Researcher: The target is a DUF2314 domain-containing protein from an unclassified Sphingomonas, possibly just one domain of it, and the binder is a nanobody.

Target sequence: MEAVNWSLDDGEELAALYPKTFLIAPRETRVRLEPGEYAKAIFRFPSAQHENGEAVERMWLIVHSNDNGRYIGRLANEPASKPDDLRLAHGAWIEFEARHIINWENASEESRAAVENPDADFWTGV

Starting nanobody: QVQLQESGGGLVQAGGSLRLSCAVSGITRPLYQMYWYRQAPGKQRELVAIIEFTGPTYYADSAKGRFTISRDNTKNTVYLQMDNLKPEDTAVYYCNADDELDEYWGQGTQVTVSS

Backbone model:
Amino acid sequence: MEAVNWSLDDGEELAALYPKTFLIAPRETRVRLEPGEYAKAIFRFPSAQHENGEAVERMWLIVHSNDNGRYIGRLANEPASKPDDLRLAHGAWIEFEARHIINWENASEESRAAVENPDADFWTGV
Amino acid sequence: QVQLQESGGGLVQAGGSLRLSCAVSGITRPLYQMYWYRQAPGKQRELVAIIEFTGPTYYADSAKGRFTISRDNTKNTVYLQMDNLKPEDTAVYYCNADDELDEYWGQGTQVTVSS
Repeated sequence: MEAVNWSLDDGEELAALYPKTFLIAPRETRVRLEPGEYAKAIFRFPSAQHENGEAVERMWLIVHSNDNGRYIGRLANEPASKPDDLRLAHGAWIEFEARHIINWENASEESRAAVENPDADFWTGV
Repeated sequence: QVQLQESGGGLVQAGGSLRLSCAVSGITRPLYQMYWYRQAPGKQRELVAIIEFTGPTYYADSAKGRFTISRDNTKNTVYLQMDNLKPEDTAVYYCNADDELDEYWGQGTQVTVSS
């Protein structure tokens, strides 16, 4: 895997630091998401649009695989800020772990189809 | 501090419509996504709709085709237009948003759909 210049914040660490205001699901739930379910993560990435050169965005991933809380998924959002690394875009393959998941949602008909077909209209825009 | 306040709930007959509003105040950082959730008595809170800062929308299967989320940036308000309402739509509806650091919830507004 090539090095990337973005990162995911550790949501377990944030919940420990800010227990009154940063709440996440129990780890038991976050280790057992299934393909088609959505996971929210905090992306931190370089962007020239920001004064500090860095954007922080909460974005959704569609889970494609889960190996005991080690996930592969695809970015379901288009970043609101333009990333310096254009590989960070809608449909990008993202590795993440249960510790990065700050929220989750049930699968939909659309997300199940998107997992079953990597060329689905959801990913290709057609 | 960001505050969210829902309004527009009420009693409506099945097949009717309601428009919920979520007024947002105290914004200090961009709100990248805004959400509508609902919770019926004795059930878990469930997602209804999402609107992204950049415009795209997403709907739970139960809402798709009947509900429309929208945003009016001049009023800092998010809406949920609910059409063809059914008794199973009866719930407290919550507005939710997050920024890079925090998550915010409204107090909820009751929607009751009679048969």

Where does the nanobody sit?

Modeller: Against target strands carrying Lys40, Arg58 and Trp60, and the loop from Ala76 to Ala80. Numbering is sequential along each chain, without an antibody scheme. All structures and outcomes here are model predictions, untested by experiment.

Researcher: What about mutating the binder's tyrosine 58 to phenylalanine? This CDR2 residue hydrogen-bonds to the backbone of target Ala76.

Modeller: Predicted affinity is lower, and no reliable pose emerges. Phenylalanine lacks the hydroxyl, so losing that bond is the likely cost.

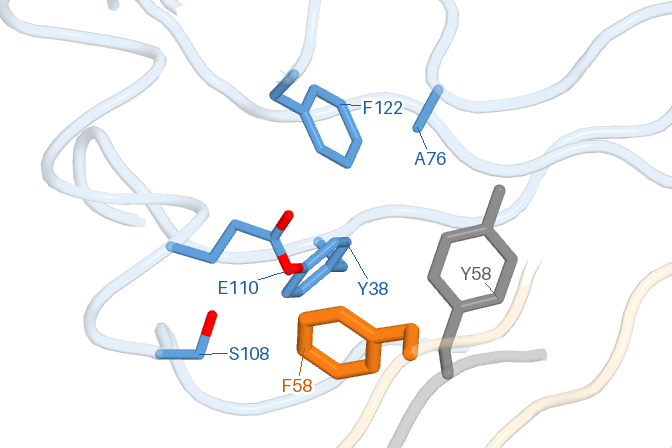
Binder tyrosine 58 to phenylalanine near target Tyr38 and Ala76, with the old side chain gray, the new one orange and target residues blue. Only one of the repeated predictions is pictured each time, with dashes for its possible hydrogen bonds; a bond that most other predictions lack is treated as absent in the text.

Researcher: Next, from the start again: glutamine 33 to asparagine, isoleucine 50 to leucine, tyrosine 58 to glutamate and aspartate 99 to glutamate. Besides Tyr58's bond, CDR1's Gln33 bonds to the backbone of target Arg58, while Ile50 and Asp99 graze target Trp60 and Arg58 respectively.

Modeller: The set is computed to be unfavorable. The placement becomes uncertain, and no single mutation can be blamed.

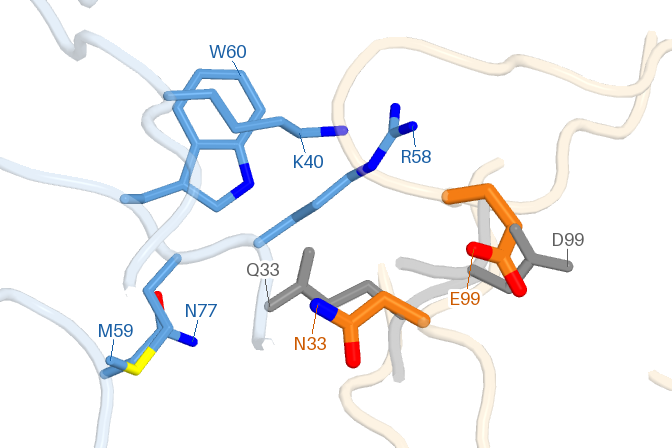
Glutamine 33 to asparagine and aspartate 99 to glutamate, overlaid on the earlier pose near target Arg58 and Trp60.

Researcher: And glutamate 52 to serine? In CDR2, Glu52 rests against target Asn77 and hydrogen-bonds to it.

Modeller: This mutant has lower predicted affinity and no dependable pose. Serine is probably too short to reach that loop.

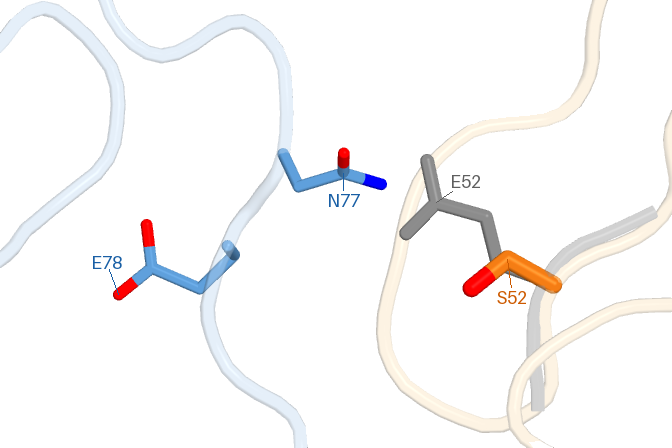
Glutamate 52 to serine, overlaid on the earlier pose beside target Asn77 and Glu78.

Researcher: Take proline 56 to arginine with tyrosine 58 to arginine, both in CDR2. Pro56 has no lasting contact, and Tyr58 has its Ala76 bond.

Modeller: Predicted affinity is much higher, making this the best design so far. The binder's Arg56 lies against target His90 and its Arg58 against target Tyr38, while Gln33 gains a bond to target Asn77. Long, flat-tipped arginines plausibly suit those rings, though their separate contributions are unknown.

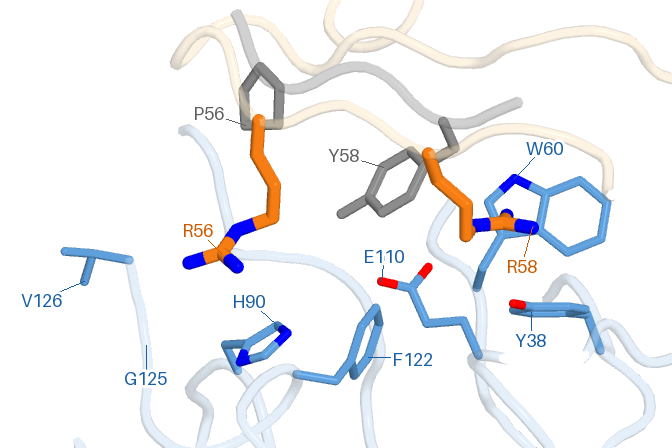
Proline 56 to arginine and tyrosine 58 to arginine, with target Tyr38, His90 and Phe122.

Researcher: On that background, glutamate 52 to glycine? Glu52 now bonds to the backbone of target Glu78 as well as to Asn77.

Modeller: It is computed to be strongly unfavorable, with no trustworthy pose. As with serine, the reach to that loop is presumably lost.

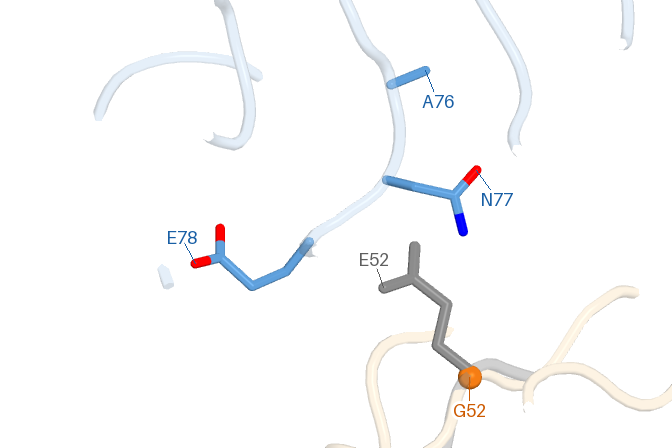
Glutamate 52 to glycine, overlaid on the earlier pose near target Ala76, Asn77 and Glu78.

Researcher: How does glutamine 33 to tyrosine fare? Gln33 bonds to target Asn77 and the backbone of target Arg58.

Modeller: Predicted affinity is much lower. Tyrosine leans on both residues but bonds to neither, suggesting that bulk cannot replace the amide.

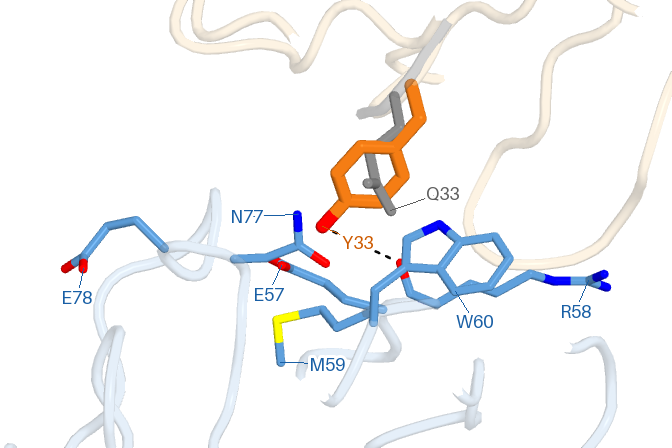
Glutamine 33 to tyrosine among target Arg58, Trp60 and Asn77.

Researcher: What of aspartate 102 to glycine, in CDR3? Asp102 only brushes target Arg58.

Modeller: The mutation is computed to be favorable and joins the best design so far. Glycine makes just as little contact, and binder Leu101 loses its backbone bond to target Arg58, so the contacts don't explain the gain.

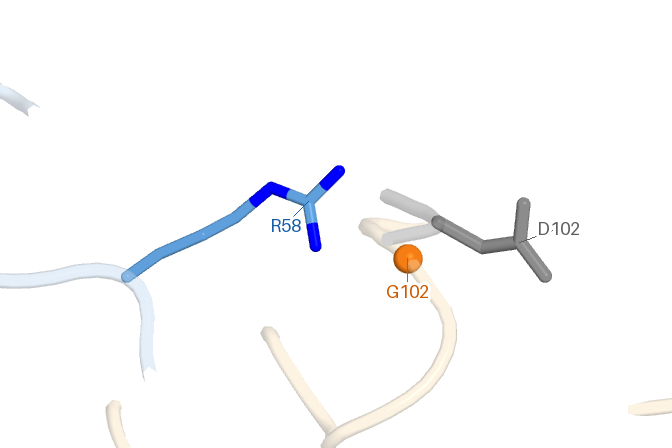
Aspartate 102 to glycine near target Arg58.

Researcher: Now tyrosine 35 to arginine with glycine 102 to valine. CDR1's Tyr35 bonds to target Lys40 and Trp60 and rests on the latter, while Gly102 is marginal.

Modeller: The pair has far lower predicted affinity and no credible pose. Trading an aromatic ring for a positive charge beside Lys40 could be responsible, but valine may contribute.

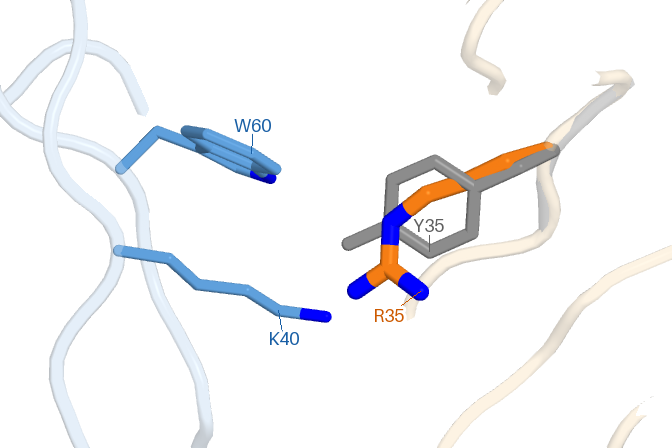
Tyrosine 35 to arginine, overlaid on the earlier pose beside target Lys40 and Trp60.

Researcher: Consider arginine 56 to lysine with leucine 101 to methionine. Arg56 here both bonds to and lies against target His90, and Leu101 skims target Arg58.

Modeller: Together they are computed to be unfavorable. Lysine keeps the bond but loses the packing, and methionine stays peripheral. Arginine's flat end may matter, although that mutation isn't isolated.

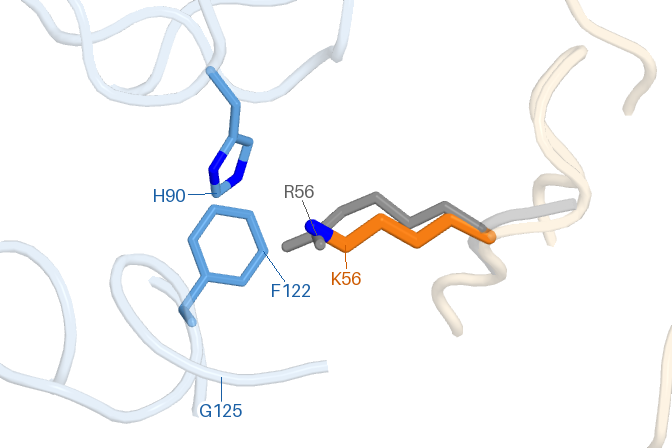
Arginine 56 to lysine near target His90, Phe122 and Gly125.

Researcher: And tyrosine 32 to lysine? This CDR1 residue sits against target Glu57 and Ala80.

Modeller: Predicted affinity is far lower. Lysine keeps both contacts and even adds a salt bridge to Glu57, so the contacts offer no explanation. Burying a charge may cost more than pairing it returns.

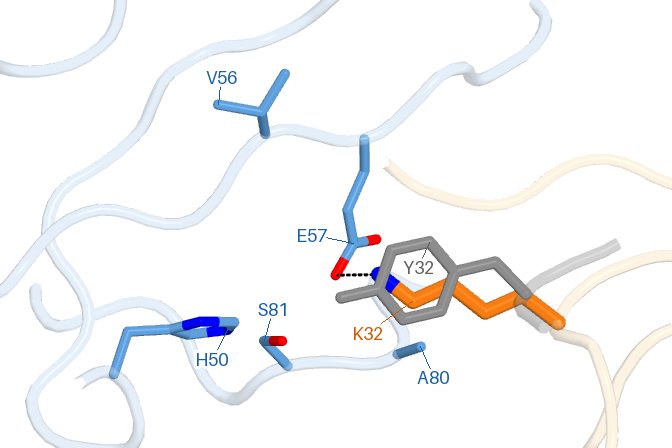
Tyrosine 32 to lysine beside target Glu57 and Ala80.

Researcher: This mutant combines glutamine 33 to asparagine, glutamate 52 to glutamine, threonine 54 to glycine and aspartate 98 to glutamate. Gln33 has its two bonds, Glu52 contacts target Asn77 and Glu78, and Thr54 also touches Glu78. CDR3's Asp98 forms a salt bridge with target Lys40 and rests on target Arg58.

Modeller: Predicted affinity is higher, and all four carry forward. Asn33 and Glu98 preserve their predecessors' contacts, while Gln52 adds a bond to the backbone of target Ala76. Gly54 loses steady contact, and Tyr35 loses its Lys40 bond. A neutral amide at 52 may suit backbone carbonyls and the acidic Glu78, but the credit belongs to the set.

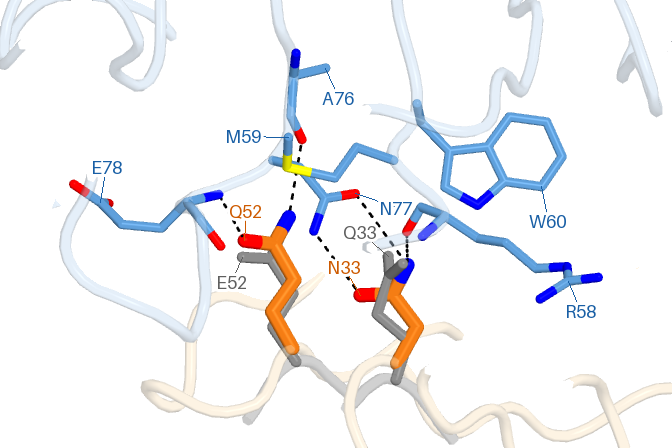
Glutamine 33 to asparagine and glutamate 52 to glutamine, with target Arg58, Ala76, Asn77 and Glu78.

Researcher: From there, asparagine 33 to aspartate? Asn33 bonds to target Asn77 and the backbone of target Arg58.

Modeller: That is computed to be very unfavorable. The nanobody adopts a different pose, with Asp33 pairing with target Lys40 instead. Aspartate cannot donate hydrogen bonds as an amide does, which probably matters here.

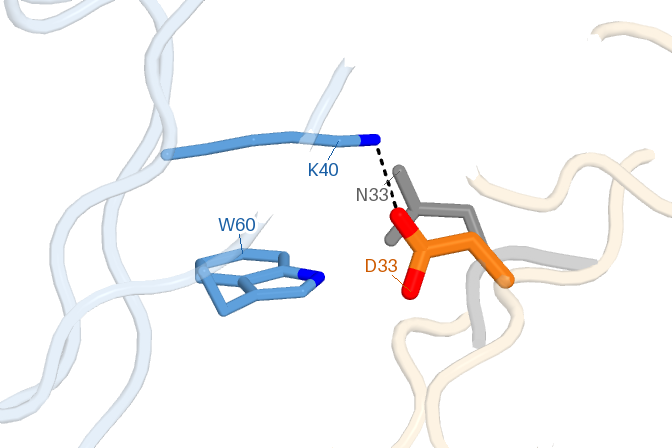
Asparagine 33 to aspartate near target Lys40 and Trp60, with the old binder overlaid on the new pose.

Researcher: What about asparagine 33 to phenylalanine, arginine 56 to lysine, arginine 58 to tyrosine and leucine 101 to phenylalanine? Asn33 holds those same bonds, and Arg56 touches target His90 and forms a salt bridge with target Glu78. Binder Arg58 meets target Tyr38, and Leu101 remains marginal.

Modeller: Predicted affinity is much lower, with no convincing placement. Losing the amide and both arginines is a plausible cause, but the effects can't be separated.

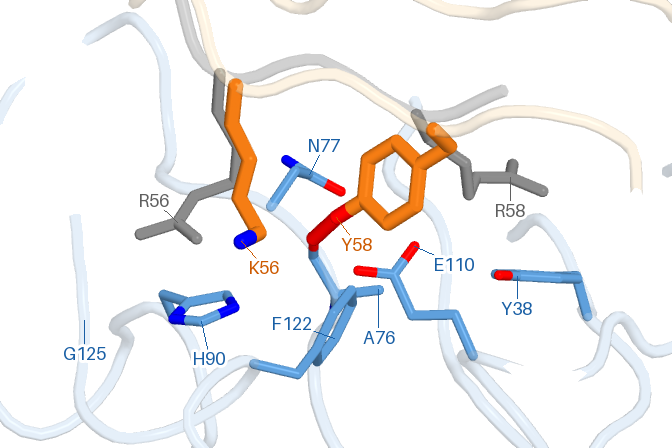
Arginine 56 to lysine and arginine 58 to tyrosine, with target Tyr38 and His90.

Researcher: And glutamate 100 to alanine, in CDR3? Glu100 rests on target Val56.

Modeller: This mutant is computed to be strongly unfavorable. Alanine still touches Val56, binder Arg58 gains contact with target Phe122, and Ile50 loses its packing against target Trp60. Those shifts don't clearly account for so large a drop.

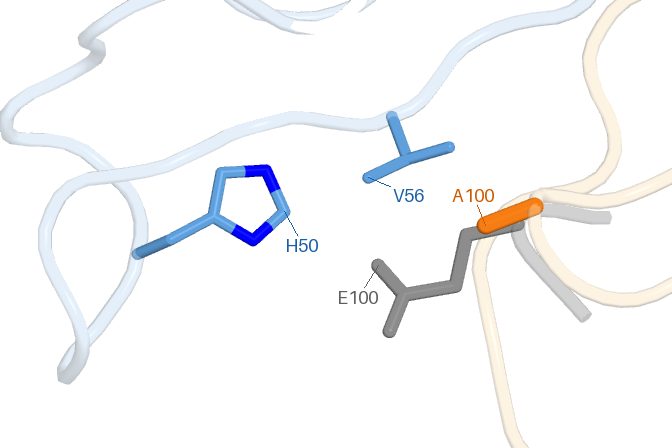
Glutamate 100 to alanine near target His50 and Val56.

Researcher: Take tyrosine 32 to phenylalanine with arginine 58 to tyrosine. Tyr32 contacts target Glu57 and Ala80, and binder Arg58 contacts target Tyr38.

Modeller: Predicted affinity is far lower. The pose changes, and neither new ring keeps a steady contact. The lost hydroxyl, the lost arginine or both could be responsible.

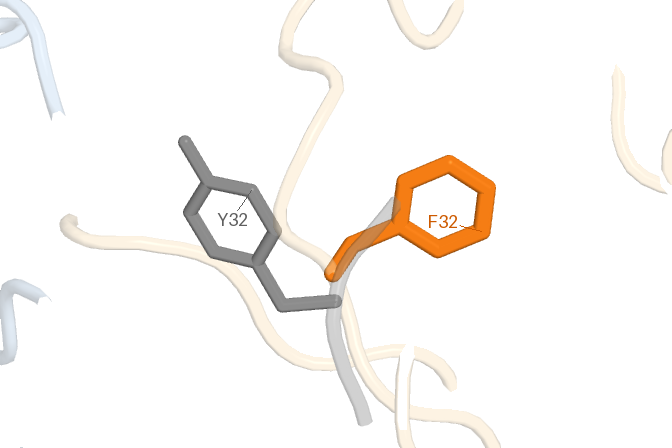
Tyrosine 32 to phenylalanine, with the old binder overlaid on the new pose.

Researcher: What about tyrosine 32 to threonine, at that same Glu57 and Ala80 patch?

Modeller: It is computed to be favorable and is kept. Threonine touches the same two residues, so the contacts leave the gain unexplained, though evidently no ring is needed.

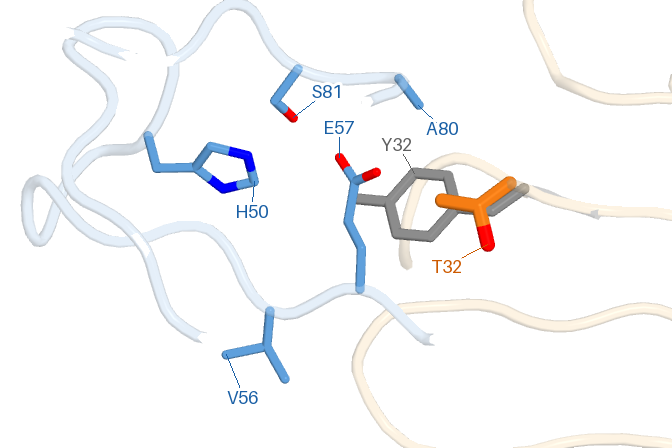
Tyrosine 32 to threonine beside target Glu57 and Ala80.

Researcher: Which design is best overall?

Modeller: That threonine mutant, with a confidently modelled interface and much higher predicted affinity than the start. It carries Thr32, Asn33, Gln52, Gly54, Arg56, Arg58, Glu98 and Gly102.

Its sequence: QVQLQESGGGLVQAGGSLRLSCAVSGITRPLTNMYWYRQAPGKQRELVAIIQFGGRTRYADSAKGRFTISRDNTKNTVYLQMDNLKPEDTAVYYCNAEDELGEYWGQGTQVTVSS

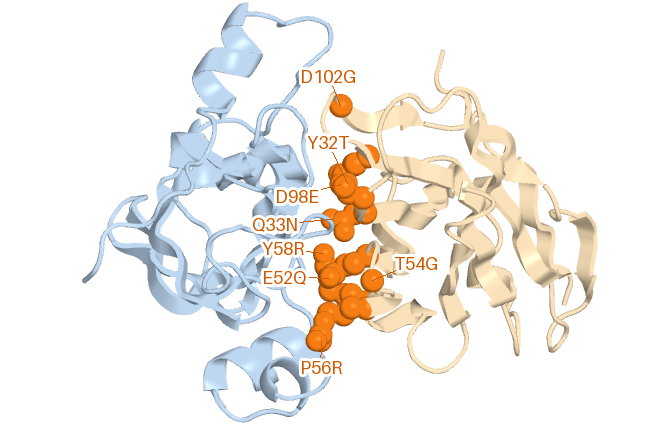
The final complex, target pale blue and binder pale orange, with side chains that differ from the start as orange spheres.

Researcher: So what does this target want from a binder?

Modeller: The predictions favor a neutral amide at binder position 33, bonding to target Asn77 and the Arg58 backbone, and a long polar side chain at 52 for the target's Ala76 to Glu78 loop. They favor paired arginines at 56 and 58, against target His90 and Tyr38. Binder Tyr35 and Ile50 cover target Trp60, an acid at 98 pairs with target Lys40, and Glu100 meets target Val56. Threonine is preferred at 32 and glycine at 102.

They disfavor aromatic or acidic residues at 33, tiny ones at 52, alanine at 100 and lysine at 32. A new salt bridge is no guarantee, since both mutants that gain one, at 32 and 33, have much lower predicted affinity.